Mutating a minibinder against a MarR family regulator

The target is a MarR family transcriptional regulator from Bacillota, or possibly one domain of it.

Target sequence: MSDQRELTNRQLDILQFLELVGPSEEGDVALCIEIRPHELLLVPPSFTDIPVEYITRKALERLQEAGLVTFDGIVWEITSRGARHLSY

The starting binder is an 86-residue helical minibinder: NEIEEIIEIIIELAKKSSIKEKYFVFLIFFILNRIYILRKNPKSPEEKKKEKEKIIKKIDRKAKRAKEKNGNPEIIELLKLLLELL

Here is the predicted structure of the unmutated complex.
Amino acid sequence: MSDQRELTNRQLDILQFLELVGPSEEGDVALCIEIRPHELLLVPPSFTDIPVEYITRKALERLQEAGLVTFDGIVWEITSRGARHLSY
Amino acid sequence: NEIEEIIEIIIELAKKSSIKEKYFVFLIFFILNRIYILRKNPKSPEEKKKEKEKIIKKIDRKAKRAKEKNGNPEIIELLKLLLELL
Repeated sequence: MSDQRELTNRQLDILQFLELVGPSEEGDVALCIEIRPHELLLVPPSFTDIPVEYITRKALERLQEAGLVTFDGIVWEITSRGARHLSY
Repeated sequence: NEIEEIIEIIIELAKKSSIKEKYFVFLIFFILNRIYILRKNPKSPEEKKKEKEKIIKKIDRKAKRAKEKNGNPEIIELLKLLLELL
């Protein structure tokens, strides 16, 4: 099993999110990546505490191992190397 | 109510936002959800203060980033509305 060169679509979405909106807590990354903008009408804010998915945490850790993001204990942030992966 | 009014503004902004701007609009929606949960759950005054401070810091970070990206003034205005809800 190889996770070396190719990033998954989830990993690319995480990089794009962090590049566009800046350093973010894991929970914000998970919520924004897992719930698409067109689904706003399907998840009313009054009803749910939206859980952080372990899959997002795992993707962030893999990006960190590859040097594409960093974590300072509070927020995740894209690196210069990570920004290069977004096809300048 | 005021939360529902802000949701309508968020939806209208999302309809006309570029793909890049939609991530900001989406994040604003989730911050609103955190504010709603804070209002709904009874907590001690100390716990409420700590949660408000976390939300304020989150809003400040996103406002700073939106300005750096030549941000849409409507995104910045929505972030200000979220602060008024707190």

The site spans helical target residues, including F17, E19, L20, V21, D28, L31 and C32, and loop residues, including G22 to E25 and L41 to P45. All structures and binding effects here are inferred by computation, not observed. Each candidate carries mutations in the binder and is compared with the reference, the best design so far.

What does K62Y do in the binder's third helix? The starting design has no reliable pose, so K62 has no contacts to describe. Result: a large predicted gain, and this candidate becomes the reference. Y62 packs on target V21 and hydrogen bonds to target S24 and D28. A rigid ring with a polar tip probably suits this junction of nonpolar and polar surface.

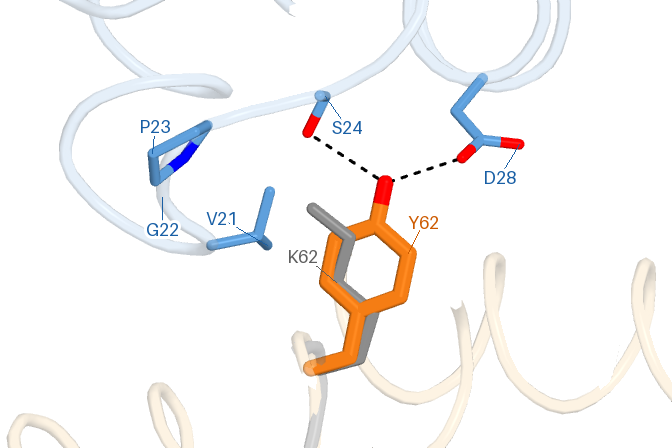
K62Y beside target V21, S24 and D28, with the old side chain gray, the new one orange and target residues blue. Here and below, any dashes link polar atoms that lie close in one sampled model; only those that persist from model to model count as bonds in the text.

How does Y23V fare? Y23, in the second helix, rests against target F17, L20 and I33. Result: predicted affinity decreases. Valine keeps F17 and L20 but loses I33, and is probably too short to cover this hydrophobic patch.

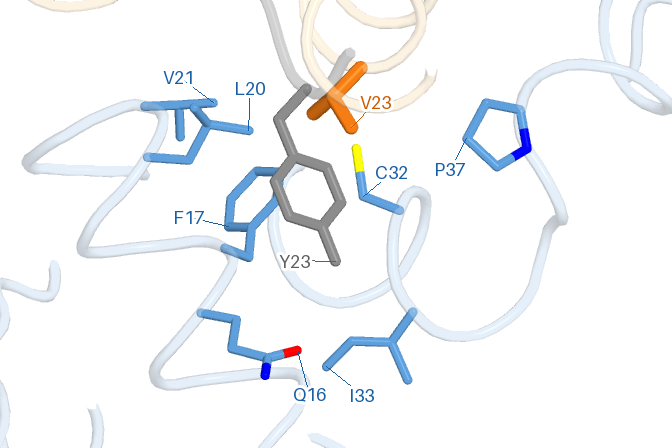
Y23V with target F17, L20 and I33.

What happens with Y62F? The tyrosine touches target V21 and bonds to S24 and D28. Result: the candidate is far less likely to bind, by the model. No dependable pose remains. Only the hydroxyl has been removed, which suggests that its hydrogen bonds help anchor the binder.

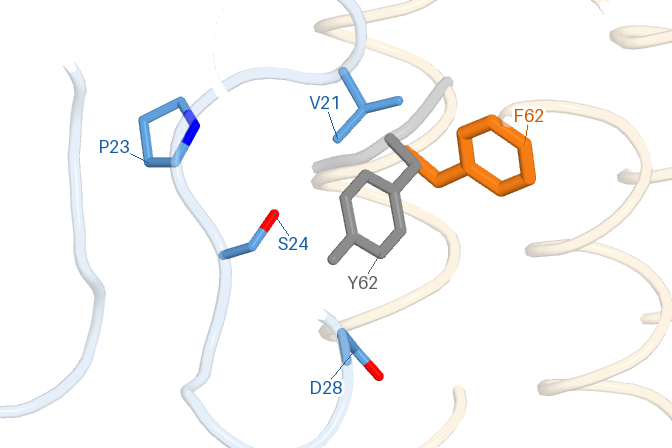
Y62F laid onto the earlier pose, near target V21, S24 and D28.

What is the effect of F26H, in the second helix? F26 lies against target P37. Result: a predicted loss. Histidine keeps P37, touches target C32 and hydrogen bonds to the backbone of C32 and I35, while binder Y23 adds target Q16. These added contacts do not explain the decline.

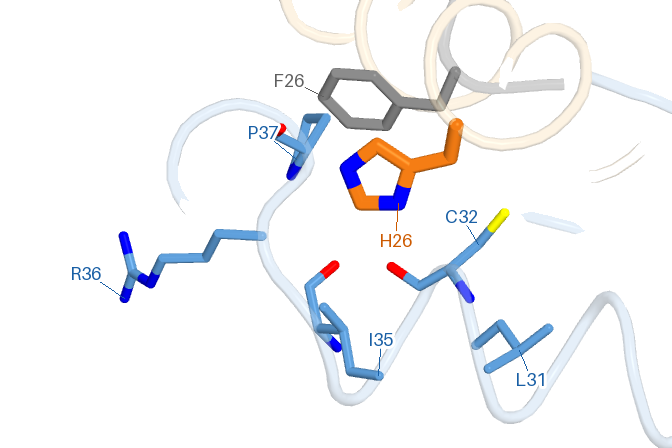
F26H with target C32, I35 and P37.

How does I19F+Y23F compare? Loop residue I19 grazes target L20, and Y23 covers target F17, L20 and I33. Result: the candidate is expected to be a weaker binder. The pose moves, F19 makes no lasting contact, F23 loses target I33, and binder F29 picks up target P45. Either mutation could be responsible.

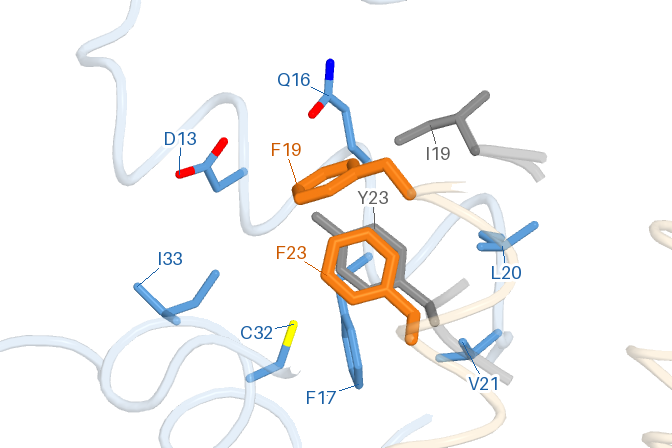
I19F+Y23F with target F17, L20 and I33.

What comes of F26H+F30V+K54R? F26 touches target P37, its helix neighbor F30 touches target L31, C32 and L40, and K54 in the third helix has no stable contact. Result: predicted affinity increases, making this the reference. H26 bonds to the backbone of target L31, C32 and I35 and packs on C32, R36 and P37. V30 retains only L31, and R54 brushes target E25. Elsewhere, binder I7 meets target L41, K69 meets target E19, and Y23 trades target I33 for Q16. Since F26H alone was unfavorable, context matters. The smaller V30 may let histidine settle, but its effect cannot be separated from that of R54.

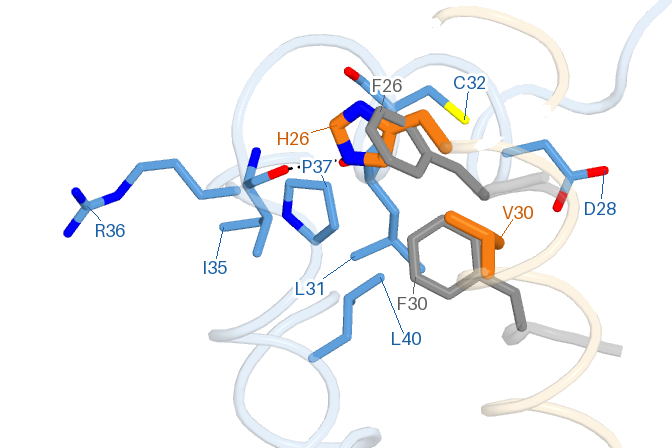
F26H+F30V with target L31, C32, I35 and P37.

Where does F24M+R34A+K58E lead? In the second helix, F24 packs on target L20 and V21, and R34 forms a salt bridge with target D28. K58, in the third, bridges to target E25 and D28. Result: a large predicted loss. The model cannot place the binder with confidence. Turning K58 negative beside acidic residues is a plausible cause, though the other mutations may contribute.

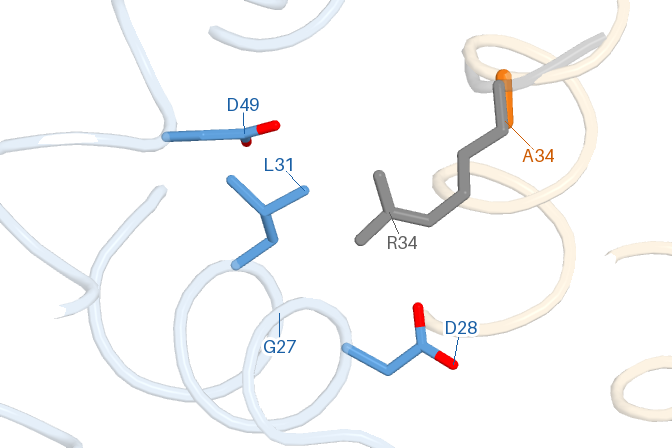
R34A laid onto the earlier pose, near target D28 and L31.

What does K20E change? This loop lysine leans on target L20. Result: predicted affinity is about the same, and the reference stays. Glutamate keeps the contact, and binder K69 also reaches target L20. Charge seems to matter little at a position that touches a leucine.

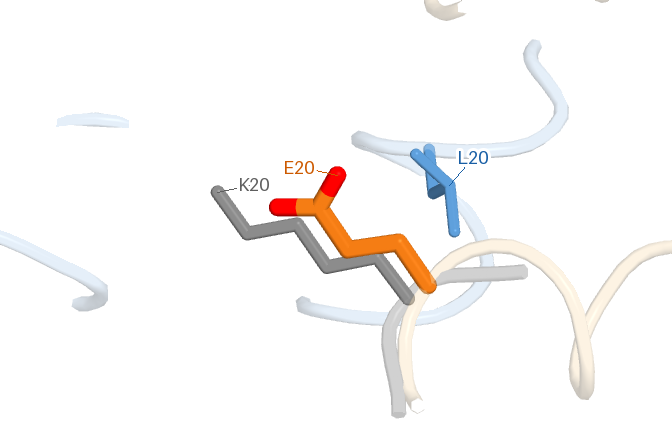
K20E beside target L20.

What follows from K69G? K69, in the third helix, packs on target E19 and forms a salt bridge with it. Result: the candidate is far inferior by the score. It has no reliable pose. Glycine removes the charge pair and tends to destabilize helices, and either effect could account for this.

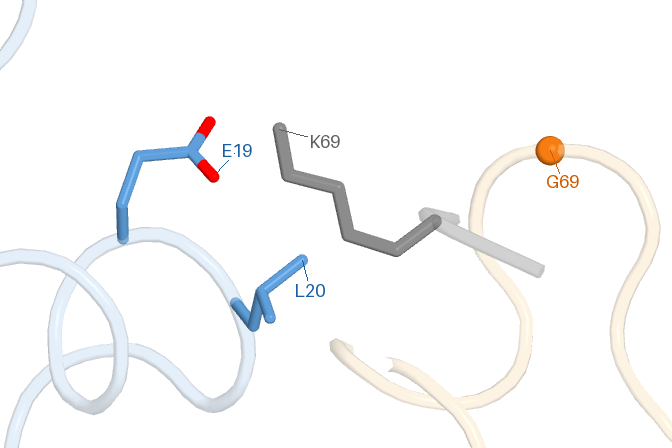
K69G laid onto the earlier pose, near target E19 and L20.

How does R34E fare? R34 is salt-bridged to target D28. Result: the candidate is more likely to bind, by the model, and becomes the reference. E34 sits near the like charges of target E25 and D28, and binder K69 stops packing on target E19. The contacts do not explain the gain, but the arginine's salt bridge appears dispensable.

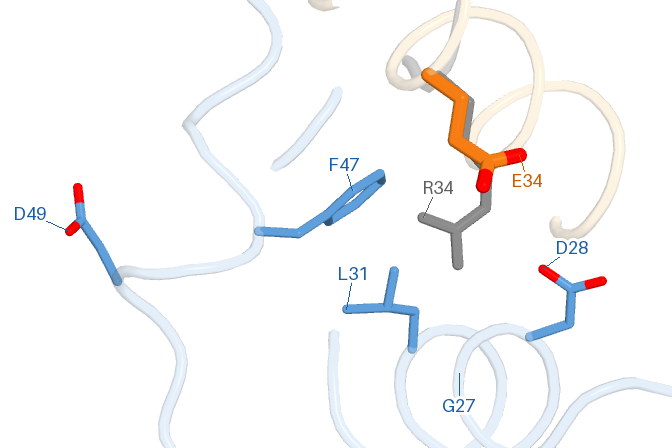
R34E near target D28 and L31.

What does L27F do? L27, in the second helix, nestles against target V21, D28 and C32. Result: predicted affinity decreases sharply. No trustworthy pose is found. The larger, rigid ring probably cannot fit the space that leucine fills.

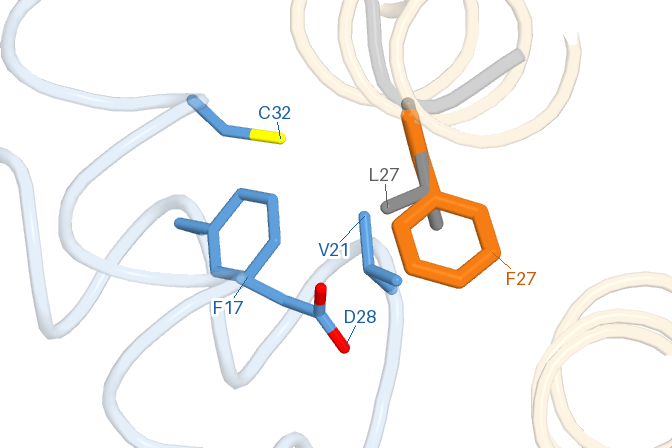
L27F with target V21, D28 and C32.

What is the effect of R65Y? R65, in the third helix, hydrogen bonds to the backbone of target E19 and lies on V21 and G22. Result: the two designs are about level by the score, so the reference holds. Tyrosine keeps these contacts and adds packing on target E19 and P23, while binder E34 is no longer close to target E25. The backbone bond may matter more than the positive charge.

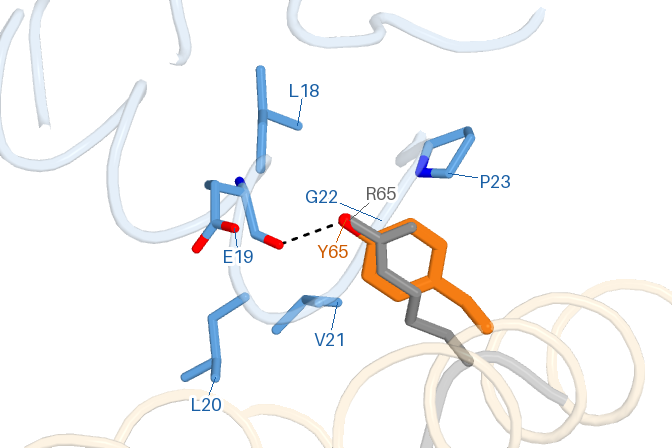
R65Y with target E19, V21, G22 and P23.

How does F24W+L32A compare? F24 covers target L20 and V21, while L32, in the same helix, has no regular partner on the target. Result: a predicted gain, and a new reference. W24 covers the same residues, and A32 remains out of contact. Binder E21 gains target L20, while binder I7 and F29 lose target L41. The broader ring may cover the hydrophobic patch better, but an indirect effect of L32A is also possible.

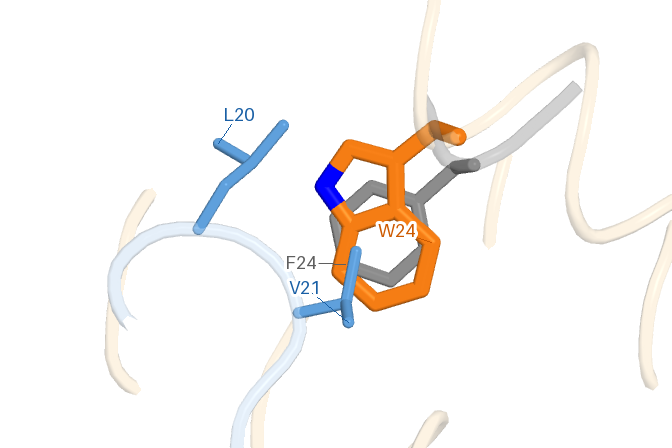
F24W with target L20 and V21.

What happens with I37V+Y62H? I37, in the second helix, touches target P45. Y62 packs on target V21 and S24 and bonds to S24 and D28. Result: no clear predicted change, and neither mutation is kept. V37 loses P45, while H62 keeps the packing and bonds to the backbone of target V21 instead. Binder K58 adds packing on target E25, and binder E21 leaves target L20. Histidine may serve because, like tyrosine and unlike phenylalanine, it combines a ring with hydrogen bonding.

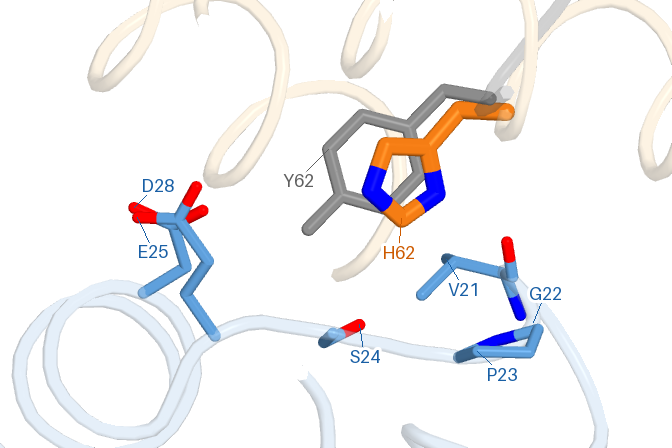
Y62H with target V21, S24 and D28.

What does E8Q change? E8, in the first helix, only skims target L42. Result: the candidate is about as likely to bind, by the model, and is not adopted. Q8 makes no persistent contact, consistent with a position at the edge of the interface.

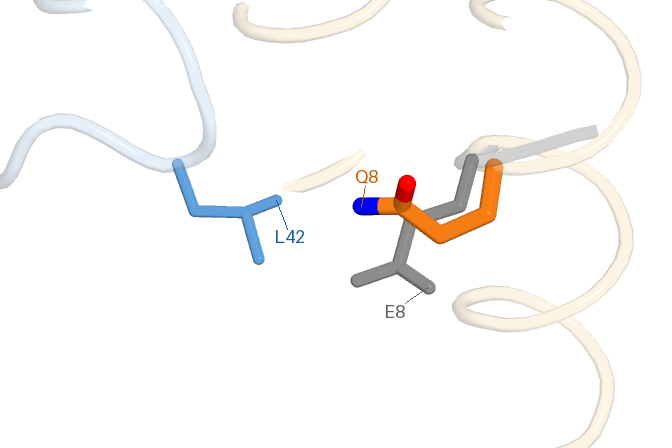
E8Q near target L42.

Where does E4N+L27F+R65M lead? E4, in the first helix, touches target L42, and L27 touches target V21, D28 and C32. R65 bonds to the backbone of target E19 and packs on V21 and G22. Result: the candidate is expected to be a much weaker binder. Its pose is undetermined. L27F alone did similar damage earlier and may suffice here, so little can be said of the other mutations.

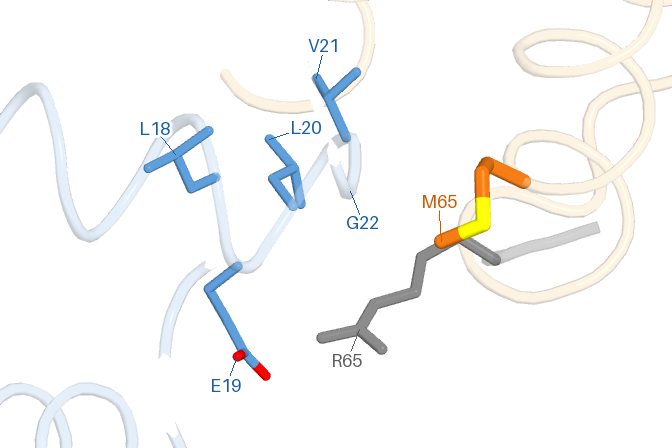
R65M with target E19, V21 and G22.

What comes of E21Y+F29M+R61W? Loop residue E21 rests on target L20, and F29 in the second helix on target P37. R61, in the third, packs on target P23 and bonds to its backbone. Result: a steep predicted loss. The binder has no reliable placement. Tryptophan may be unable to reproduce the arginine's backbone bond, but no mutation can be singled out.

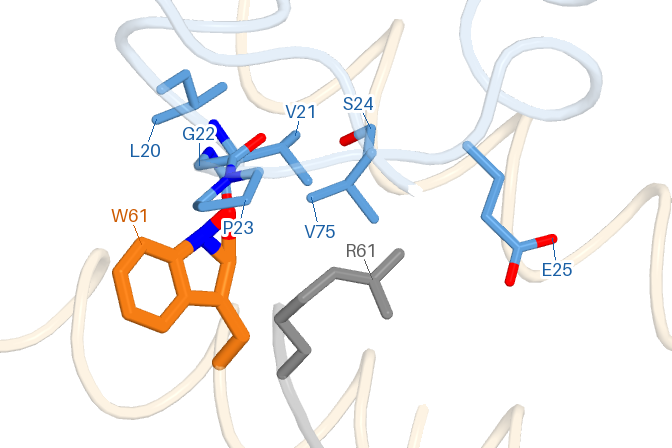
R61W with target G22, P23 and S24.

How does L27F alone fare in the present reference? L27 still sits against target V21, D28 and C32. Result: the candidate is far inferior by the score. F27 only grazes C32. Binder Y62 loses its packing on target S24 and its bond to D28, and gains a bond to the backbone of target P23. A poorly fitting ring appears to disturb the neighboring anchor too.

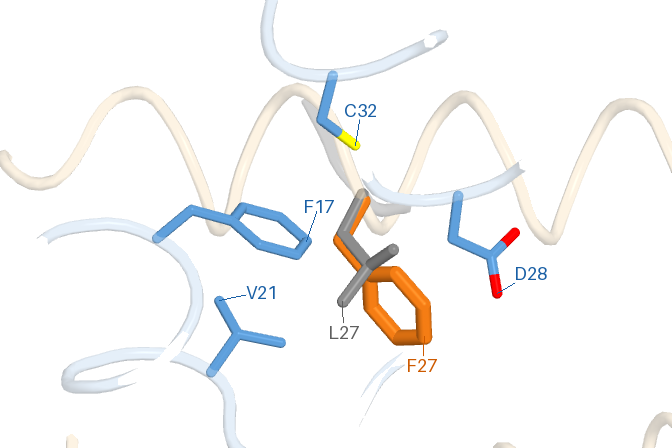
L27F with target F17, V21, D28 and C32.

The best design overall carries F24W+F26H+F30V+L32A+R34E+K54R+K62Y. It is far more likely to bind than the start, by the model, and its interface is confidently predicted.

Final sequence: NEIEEIIEIIIELAKKSSIKEKYWVHLIFVIANEIYILRKNPKSPEEKKKEKERIIKKIDRYAKRAKEKNGNPEIIELLKLLLELL

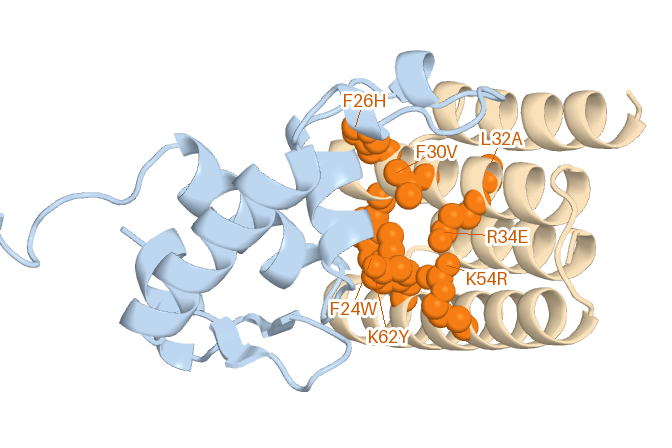
The final complex, with the target pale blue, the binder pale orange and side chains that differ from the start as orange spheres.

The predictions favor a binder whose second and third helices carry most of the interface. Position 62 wants a ring that can hydrogen bond, with tyrosine reaching target S24 and D28. Target F17, L20, V21 and I33 suit aromatic cover from binder Y23 and W24, while leucine fits position 27 against target V21, D28 and C32. Histidine at 26 bonds to the target backbone, but is favored only in the company of V30 and R54.

Along the third helix, the favored design pairs R54, K58 and K69 with acidic target E25, D28 and E19, and uses R61 and R65 for backbone bonds, with tyrosine tolerated at 65. Charge matching is no universal rule, since glutamate is preferred to arginine at 34. Positions 8 and 20 appear forgiving. The predictions argue against phenylalanine at 27 or 62, valine at 23 and glycine at 69, and, less certainly, against an acidic residue at 58.